User: How can a minibinder grip a mostly helical surface where small nonpolar patches lie among charged glutamates and lysines? The target is a stress-response A/B barrel domain-containing protein from Bacillales.

Target sequence: MKPTEATRHMRYEHMVFFKWKQNITRENESELVKELLCFKELIPGILDISAGHNITEEIDKIQGYTLGLRITFENQQALKGYAVHPVHQSFKEKIKGKYDNVLVMDYPIQN

Starting binder: SDEDMTPEERARAQKRLLNAISYLAEKARKAGAEELTKAFEELGKEVEEHPGQLAKGTRKLRRIYEMAMKQGYANALFQ

Here is the predicted structure of the unmutated complex.
């Protein structure tokens, strides 16, 4: 489906939550955060990025997900370009086999 | 566009760009990639000296990274 004029400029949130295997340490996660934050500078179309450890006191709702990533894309084309970008693909290859699950949510930013 | 940035947005963008450059320079240095390390360090210095040219700095960073990928240094830059 081709974007309309209105949706061509719509921003998107991309949220990713990681459930690592048991051998991933807090220090490992901190290094991954540094690498993820470089995405903003290396991948076009990212308006903002944040990543960090899950510090919720709602312990029963963590369900093993300890690291979060949030990227705001300027439009849908930028989100699609990210999916195939070499920087993103290199990260995916690095973490291959190191997680039990990855939860992904993509949604348009209403306003 | 760069002209639409507030001073605060520009300062934050510069800090993010410098942080990315510094991180990649460190990775290149640990991998023994001397020419790549020098390229990132020189770019960091240029960005510090020309804070009004962030778009140019970002394009140069991406170019250096792309050249590193073609030369097989991609894994050296990621942990």
């Amino acid at each position: 489906m081709k974007p309309t004029e209105a949706t061509r400029h719509m921003r998107y949130e991309h949220m990713v939550f990681f459930k690592w295997k048991q051998n991933i340490t807090r220090e490992n996660e901190s290094e991954l955060v540094k690498e993820l934050l470089c995405f903003k500078e290396l991948i076009p179309g990212i308006l903002d990025i944040s990543a960090g450890h899950n510090i919720t006191e709602e312990i029963d709702k963590i369900q093993g997900y300890t690291l979060g990533l949030r990227i705001t894309f300027e439009n849908q084309q930028a989100l699609k370009g990210y999916a195939v970008h070499p920087v993103h693909q290199s990260f995916k290859e690095k973490i291959k086999g190191k997680y039990d699950n990855v939860l992904v949510m993509d949604y348009p930013i209403q306003n | 566009s760069d002209e639409d940035m507030t001073p605060e947005e520009r300062a934050r963008a510069q800090k993010r760009l410098l942080n990315a450059i510094s991180y990649l320079a460190e990775k290149a240095r640990k991998a023994g990639a001397e020419e790549l390390t020098k390229a990132f360090e020189e770019l960091g210095k240029e960005v510090e000296e020309h804070p009004g040219q962030l778009a140019k700095g970002t394009r140069k960073l991406r170019r250096i990274y792309e050249m590193a990928m073609k030369q097989g240094y991609a894994n050296a830059l990621f942990q």

Advisor: It has to cover nonpolar side chains while leaving charges paired or exposed to water. All structures and outcomes here are computed, not measured.

User: The first candidate carries the binder mutations Asp4Asn and Lys27Arg. Asp4 has no lasting target contact, and Lys27 grazes target Glu31. What happens?

Advisor: Predicted binding is essentially unchanged, so the starting design remains the current lead. Asn4 stays off the interface, and Arg27 sits near the like charge of target Lys94.

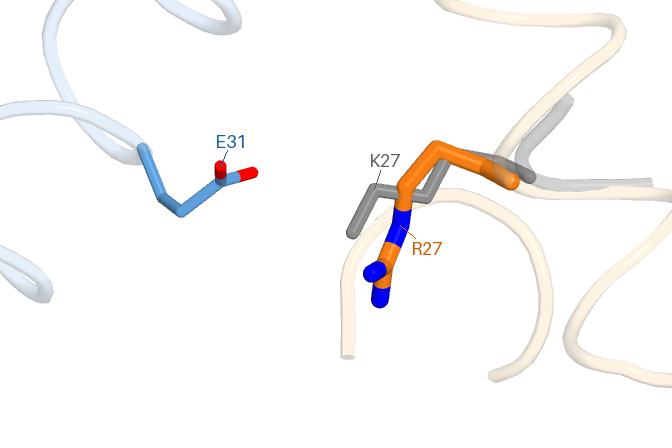
Lys27Arg near target Glu31, with the old side chain gray, the new one orange and target residues blue. Dashes in these pictures mark polar contacts in a single prediction; the discussion ignores those that don't recur across predictions.

User: What about Ala20Val with Lys27Arg? Ala20, in helix 1, rests against target Cys38 and Glu41.

Advisor: The pair is predicted to boost binding and is carried forward. Val20 keeps both partners, while binder Arg16 trades its salt bridge with target Asp48 for one with Glu41. Since Lys27Arg brings no evident gain earlier, valine's extra bulk is the likelier cause.

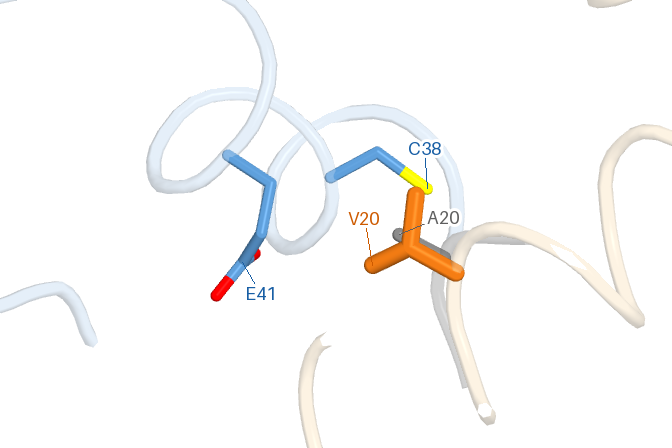
Ala20Val beside target Cys38 and Glu41.

User: And Leu17Asn with Leu24Val? These helix 1 leucines brush target Glu41 and Leu42, respectively.

Advisor: This candidate comes out far behind in the prediction. Val24 loses touch with the target, and binder Phe78 loses its backbone hydrogen bond to target Lys94. Removing nonpolar bulk may loosen the fit.

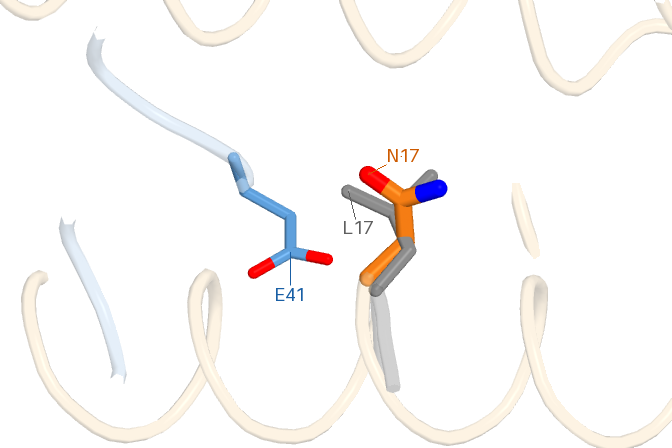
Leu17Asn near target Glu41.

User: How do Leu24Ile and Met69Leu fare? Leu24 skims target Leu42, and Met69, in helix 3, lies against target Pro86.

Advisor: They are computed to be favorable and join the current lead. Ile24 settles against target Leu42, and Leu69 covers target Pro86, Val87 and Ser90. Both shapes seem to fit more closely.

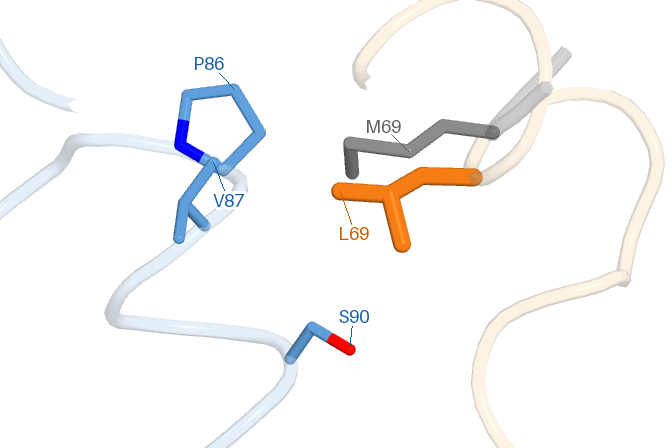
Met69Leu with target Pro86, Val87 and Ser90.

User: Consider Arg16Gln, Tyr23Leu and Ala74Ser. Arg16 bonds to target Glu41 and the Leu37 backbone, Tyr23 hydrogen-bonds to target Glu31, and Ala74 grazes target Ser90.

Advisor: These are predicted to diminish binding sharply. The binder sits differently, with Gln16 against target Glu35 and Leu42. Losing the charge and hydroxyl may release helix 1 from its position.

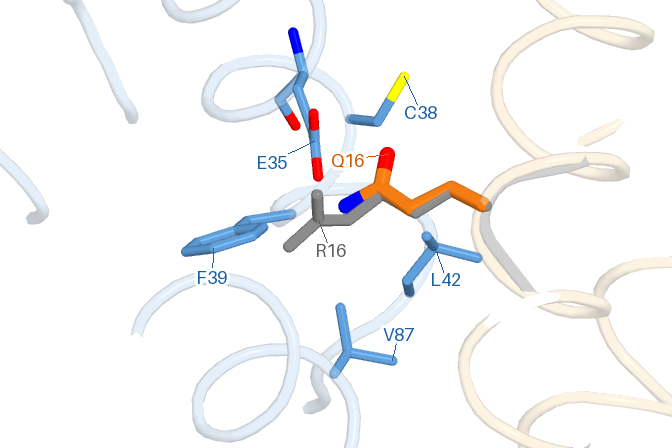
Arg16Gln with target Glu35 and Leu42, the old binder overlaid on the new pose.

User: What of Leu61His, Arg62Tyr and Glu66Gln in helix 3? All three original residues touch target Leu42, Glu66 only lightly, and Arg62 hydrogen-bonds to the backbone of target Glu41.

Advisor: The set is predicted to be very damaging, and no reliable binding arrangement emerges. Placing polar histidine against a leucine could contribute.

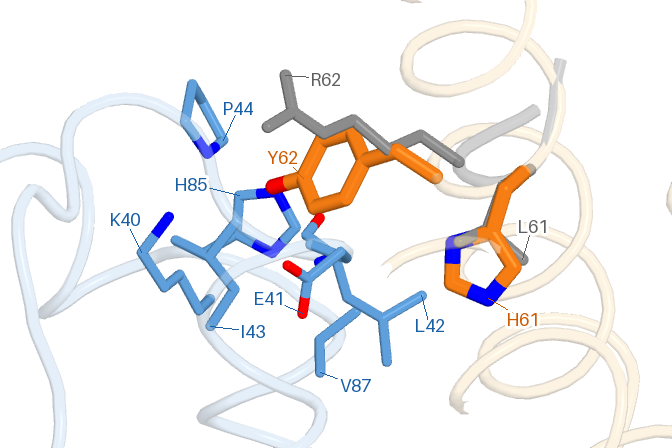
Arg62Tyr and Leu61His overlaid on the earlier pose, near target Glu41, Leu42 and Pro44.

User: And Glu34Pro in helix 2 with Gly57Ala in helix 3? Neither binder position has a steady target partner.

Advisor: They are predicted to be tolerated, without gain, so the current lead stands. Neither new residue engages the target, which probably explains the indifference.

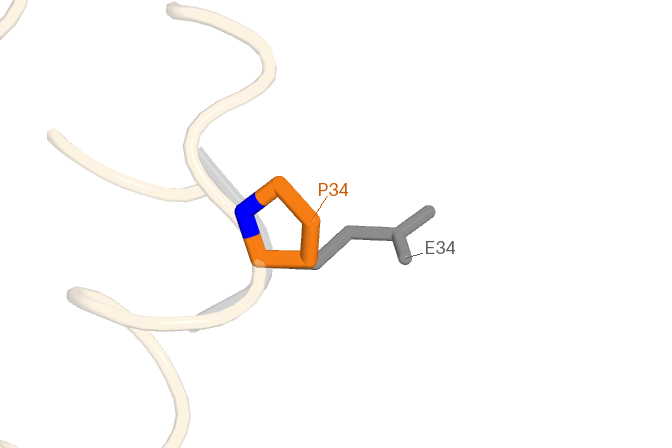
Glu34Pro, with no target residue close enough to draw.

User: What about Leu69Phe and Ala74Ile? Leu69 spans target Pro86, Val87 and Ser90, and Ala74, in helix 4, just reaches that serine.

Advisor: They are computed to be strongly unfavorable. Phe69 retains only target Pro86, and Ile74 has no stable contact. A flat ring may suit this patch poorly.

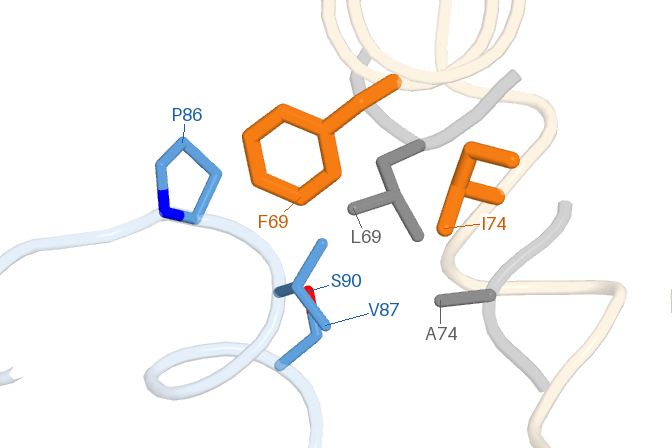
Leu69Phe and Ala74Ile by target Pro86, Val87 and Ser90.

User: Suppose Arg62His, Leu69Ile and Phe78Asn come together. Arg62 lies across target Leu42 and Pro44, Leu69 covers its patch, and the loop residue Phe78 meets target Glu35.

Advisor: Predicted binding falls steeply, with no dependable placement. Lost reach at position 62 and lost nonpolar surface at 78 are plausible causes.

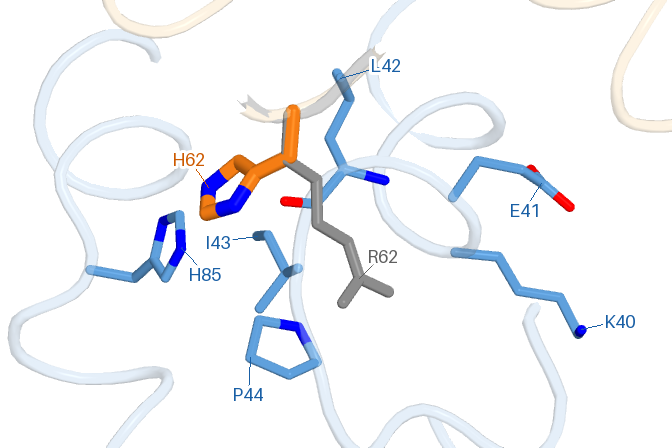
Arg62His overlaid on the earlier pose, near target Glu41, Leu42 and Pro44.

User: And Arg16Asp with Leu69Trp? Arg16 pairs with target Glu41, while Leu69 sits by target Val87.

Advisor: In the prediction this candidate trails badly, and its position is uncertain. Aspartate may repel the glutamate, and tryptophan may be too large.

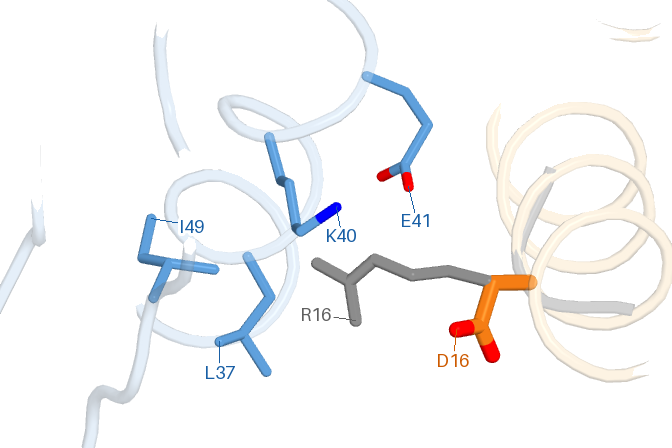
Arg16Asp overlaid on the earlier pose, near target Leu37, Lys40 and Glu41.

User: How about Glu66Ala and Leu69Ile? Glu66 lightly touches target Leu42, His85 and Pro86, beside the patch under Leu69.

Advisor: The pair is predicted to diminish binding. Ala66 loses those contacts, and Ile69 keeps only target Pro86. Branching nearer the backbone may limit its reach.

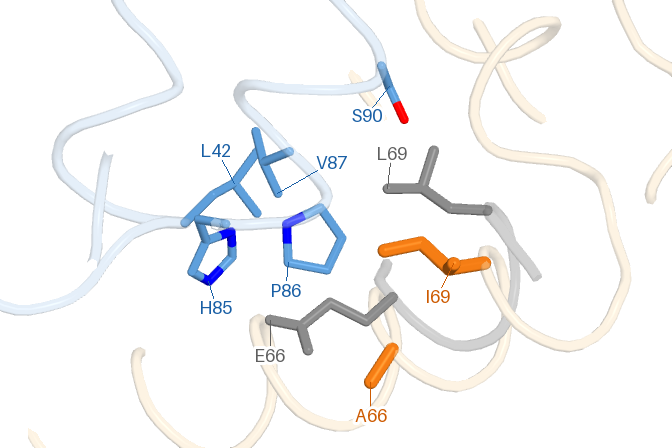
Leu69Ile and Glu66Ala with target Leu42, Pro86, Val87 and Ser90.

User: What do Leu69His and Phe78Tyr do? Leu69 covers the target's Val87 patch, while Phe78 touches target Glu35 and bonds through its backbone to target Lys94.

Advisor: They are computed to be highly unfavorable. Tyr78 gains a hydrogen bond to the backbone of target Val87 but leaves Glu35, and His69 holds only target Pro86. The new bond apparently cannot repay the lost packing.

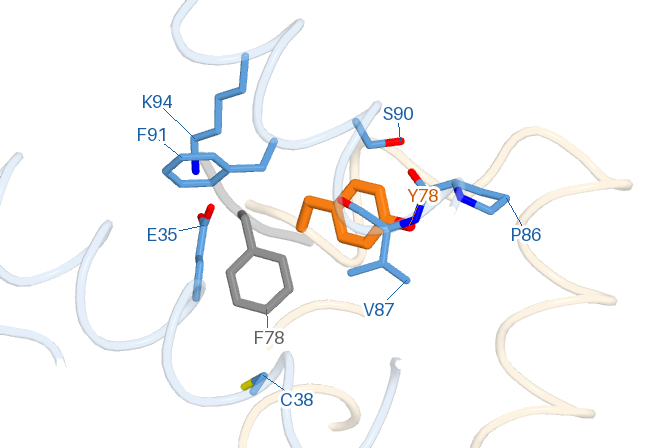
Phe78Tyr among target Glu35, Val87, Ser90 and Lys94.

User: And Arg62Lys with Leu69His? Arg62 bonds to the target's Glu41 backbone, and Leu69 rests by target Val87.

Advisor: A large loss of binding is predicted, without a trustworthy arrangement. Lysine keeps the charge but lacks arginine's broad hydrogen-bonding group, though His69 could equally be responsible.

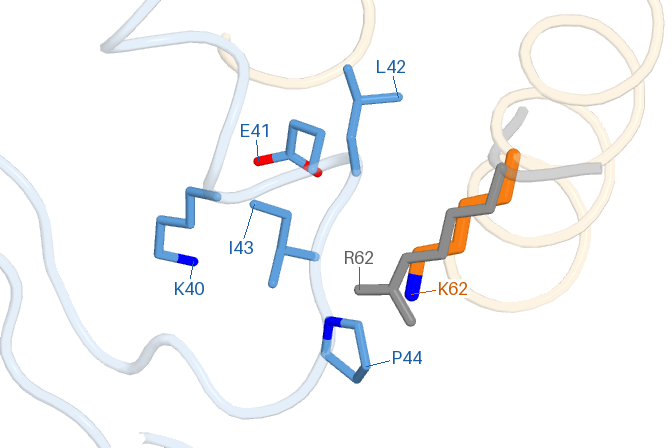
Arg62Lys near target Glu41, Leu42 and Pro44.

User: Consider Arg16Lys, Arg62Tyr and Tyr65Val. Both arginines engage target Glu41, and Tyr65, in helix 3, covers target Leu42 and Val87.

Advisor: This comes out far behind in the prediction. Lys16 preserves the salt bridge and Tyr62 bonds to the backbone of target Lys40, but Val65 hardly reaches its partners. Losing the ring at 65 is a likely cost.

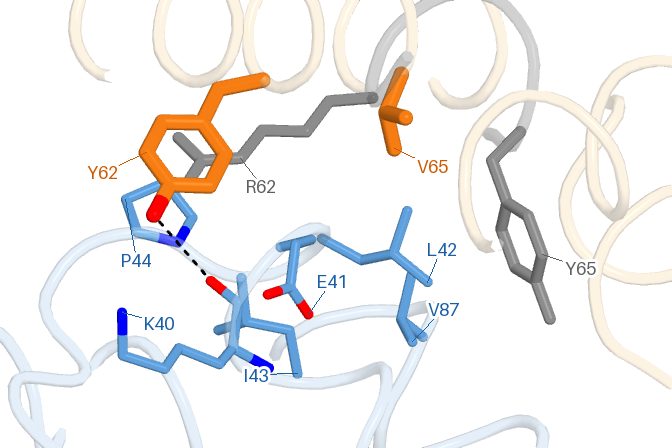
Arg62Tyr and Tyr65Val with target Lys40, Leu42 and Val87.

User: What about Ala55Lys and Leu69Met? Ala55 is off the interface, while Leu69 reaches target Pro86, Val87 and Ser90.

Advisor: The combination is predicted to be damaging. Lys55 finds no partner and Met69 misses target Ser90, although binder Phe78 gains contacts. Leucine again seems the better fit.

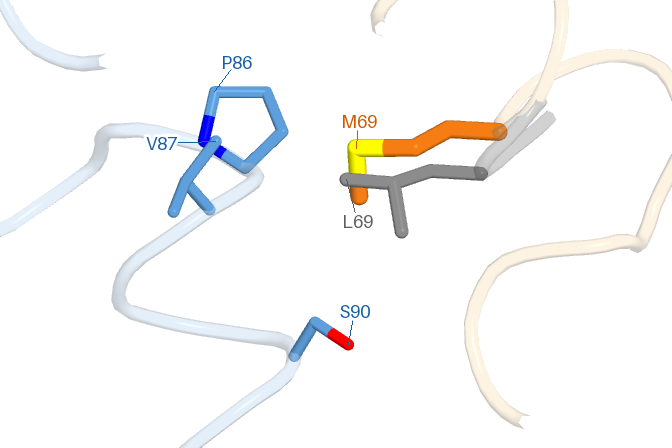
Leu69Met by target Pro86, Val87 and Ser90.

User: And the reversions Val20Ala and Ile24Leu? Val20 contacts target Cys38 and Glu41, and Ile24 contacts target Leu42.

Advisor: They are predicted to diminish binding greatly. Both positions keep their partners, yet binder Arg16 loses its bonds to target Leu37 and Glu41, and binder Tyr23 its bond to target Glu31. Valine and isoleucine may help position helix 1 for their neighbors.

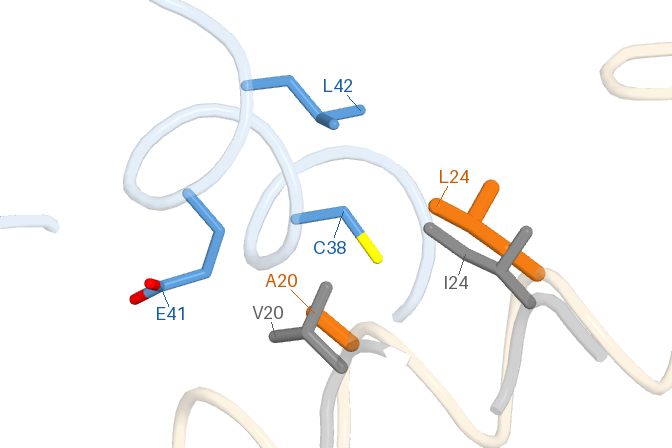
Val20Ala and Ile24Leu with target Cys38, Glu41 and Leu42.

User: How do Ser1Asp, Tyr23Met and Ala31Ile fare? Only Tyr23 engages the target, bonding to its Glu31 and lying against its Lys34 and Cys38.

Advisor: The trio is predicted to be advantageous and enters the current lead. Met23 only grazes target Lys34 and Cys38, while binder Phe78 now nestles against both. Binder Asp1 and Ile31 make no lasting contact, and binder Ile24 and Leu69 lose some packing. Methionine may make room for Phe78, but the contacts do not clearly explain the gain.

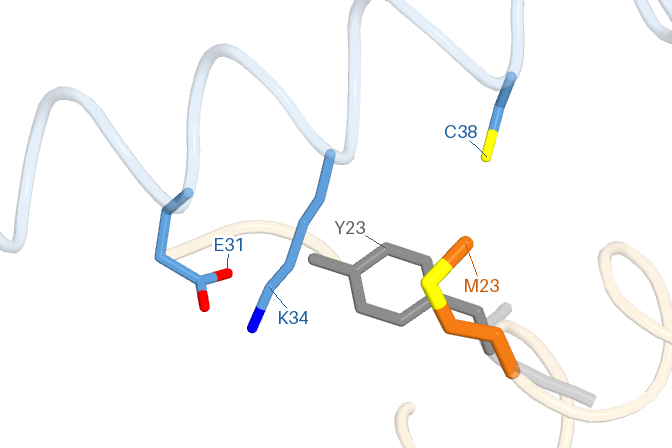
Tyr23Met near target Glu31, Lys34 and Cys38.

User: What of Leu69Glu and Phe78Asn? Leu69 now touches target Val87 and Ser90, and Phe78 touches target Lys34, Glu35 and Cys38.

Advisor: They are computed to be very unfavorable, leaving the binder without a convincing placement. Both put polar groups at packing sites, where shedding water is probably costly.

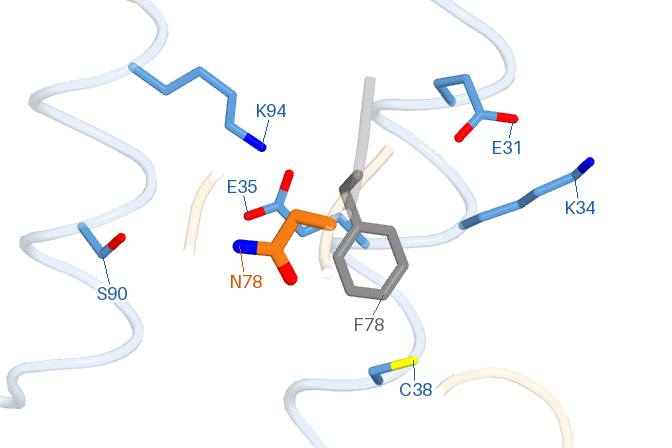
Phe78Asn overlaid on the earlier pose, near target Lys34, Glu35, Cys38 and Lys94.

User: And Tyr65Ile with Phe78Ile? Tyr65 spans target Leu42 and Val87, while Phe78 adds a backbone bond with target Lys94 to its packing.

Advisor: The prediction puts this candidate far behind. Ile65 keeps only target Leu42, and Ile78 meets target Glu35 and Val87 without the Lys94 bond. Nonpolar character alone seems a poor substitute for the rings.

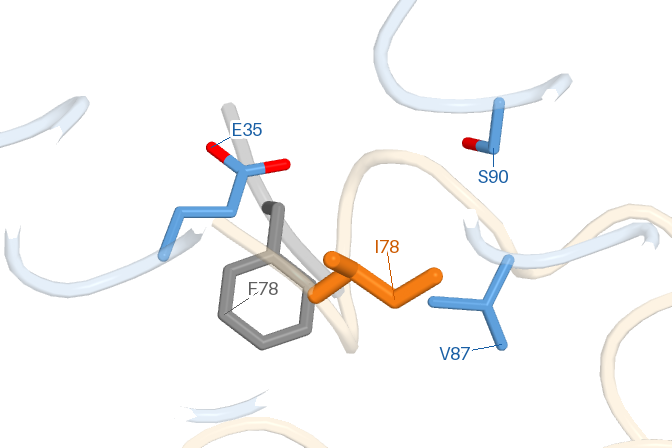
Phe78Ile with target Glu35, Val87 and Ser90, the old binder overlaid on the new pose.

User: Which design is best overall?

Advisor: The one with Ser1Asp, Ala20Val, Tyr23Met, Leu24Ile, Lys27Arg, Ala31Ile and Met69Leu comes out far ahead of the start in the prediction, with a confidently modelled interface.

Final binder: DDEDMTPEERARAQKRLLNVISMIAERARKIGAEELTKAFEELGKEVEEHPGQLAKGTRKLRRIYEMALKQGYANALFQ

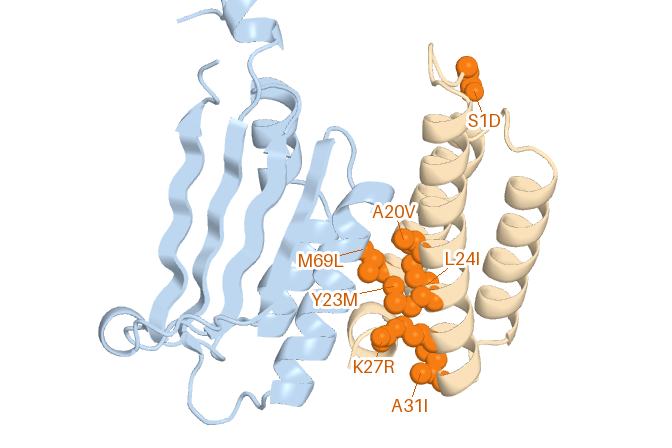
The final complex, with the target pale blue, the binder pale orange and side chains that differ from the start as orange spheres.

User: So what does this target want from a binder?

Advisor: The predictions favor closely fitted packing bordered by arginines. On binder helix 3, Leu61 and the Tyr65 ring cover target Leu42, Leu69 reaches target Val87 and Ser90, and Arg62 bonds to the backbone of target Glu41. On helix 1, compact Val20 fits against target Cys38, while Arg16 and Arg27 pair with target Glu41 and Glu31, though Arg27 shows no benefit of its own. In the loop, Phe78 lays a ring against target Lys34, Glu35 and Cys38.

The predictions disfavor polar, aromatic or beta-branched residues at binder position 69, losing the ring at 65, replacing Phe78 or Arg62, and removing the positive charge at 16. Because the mutations come in groups, each of these preferences remains an inference.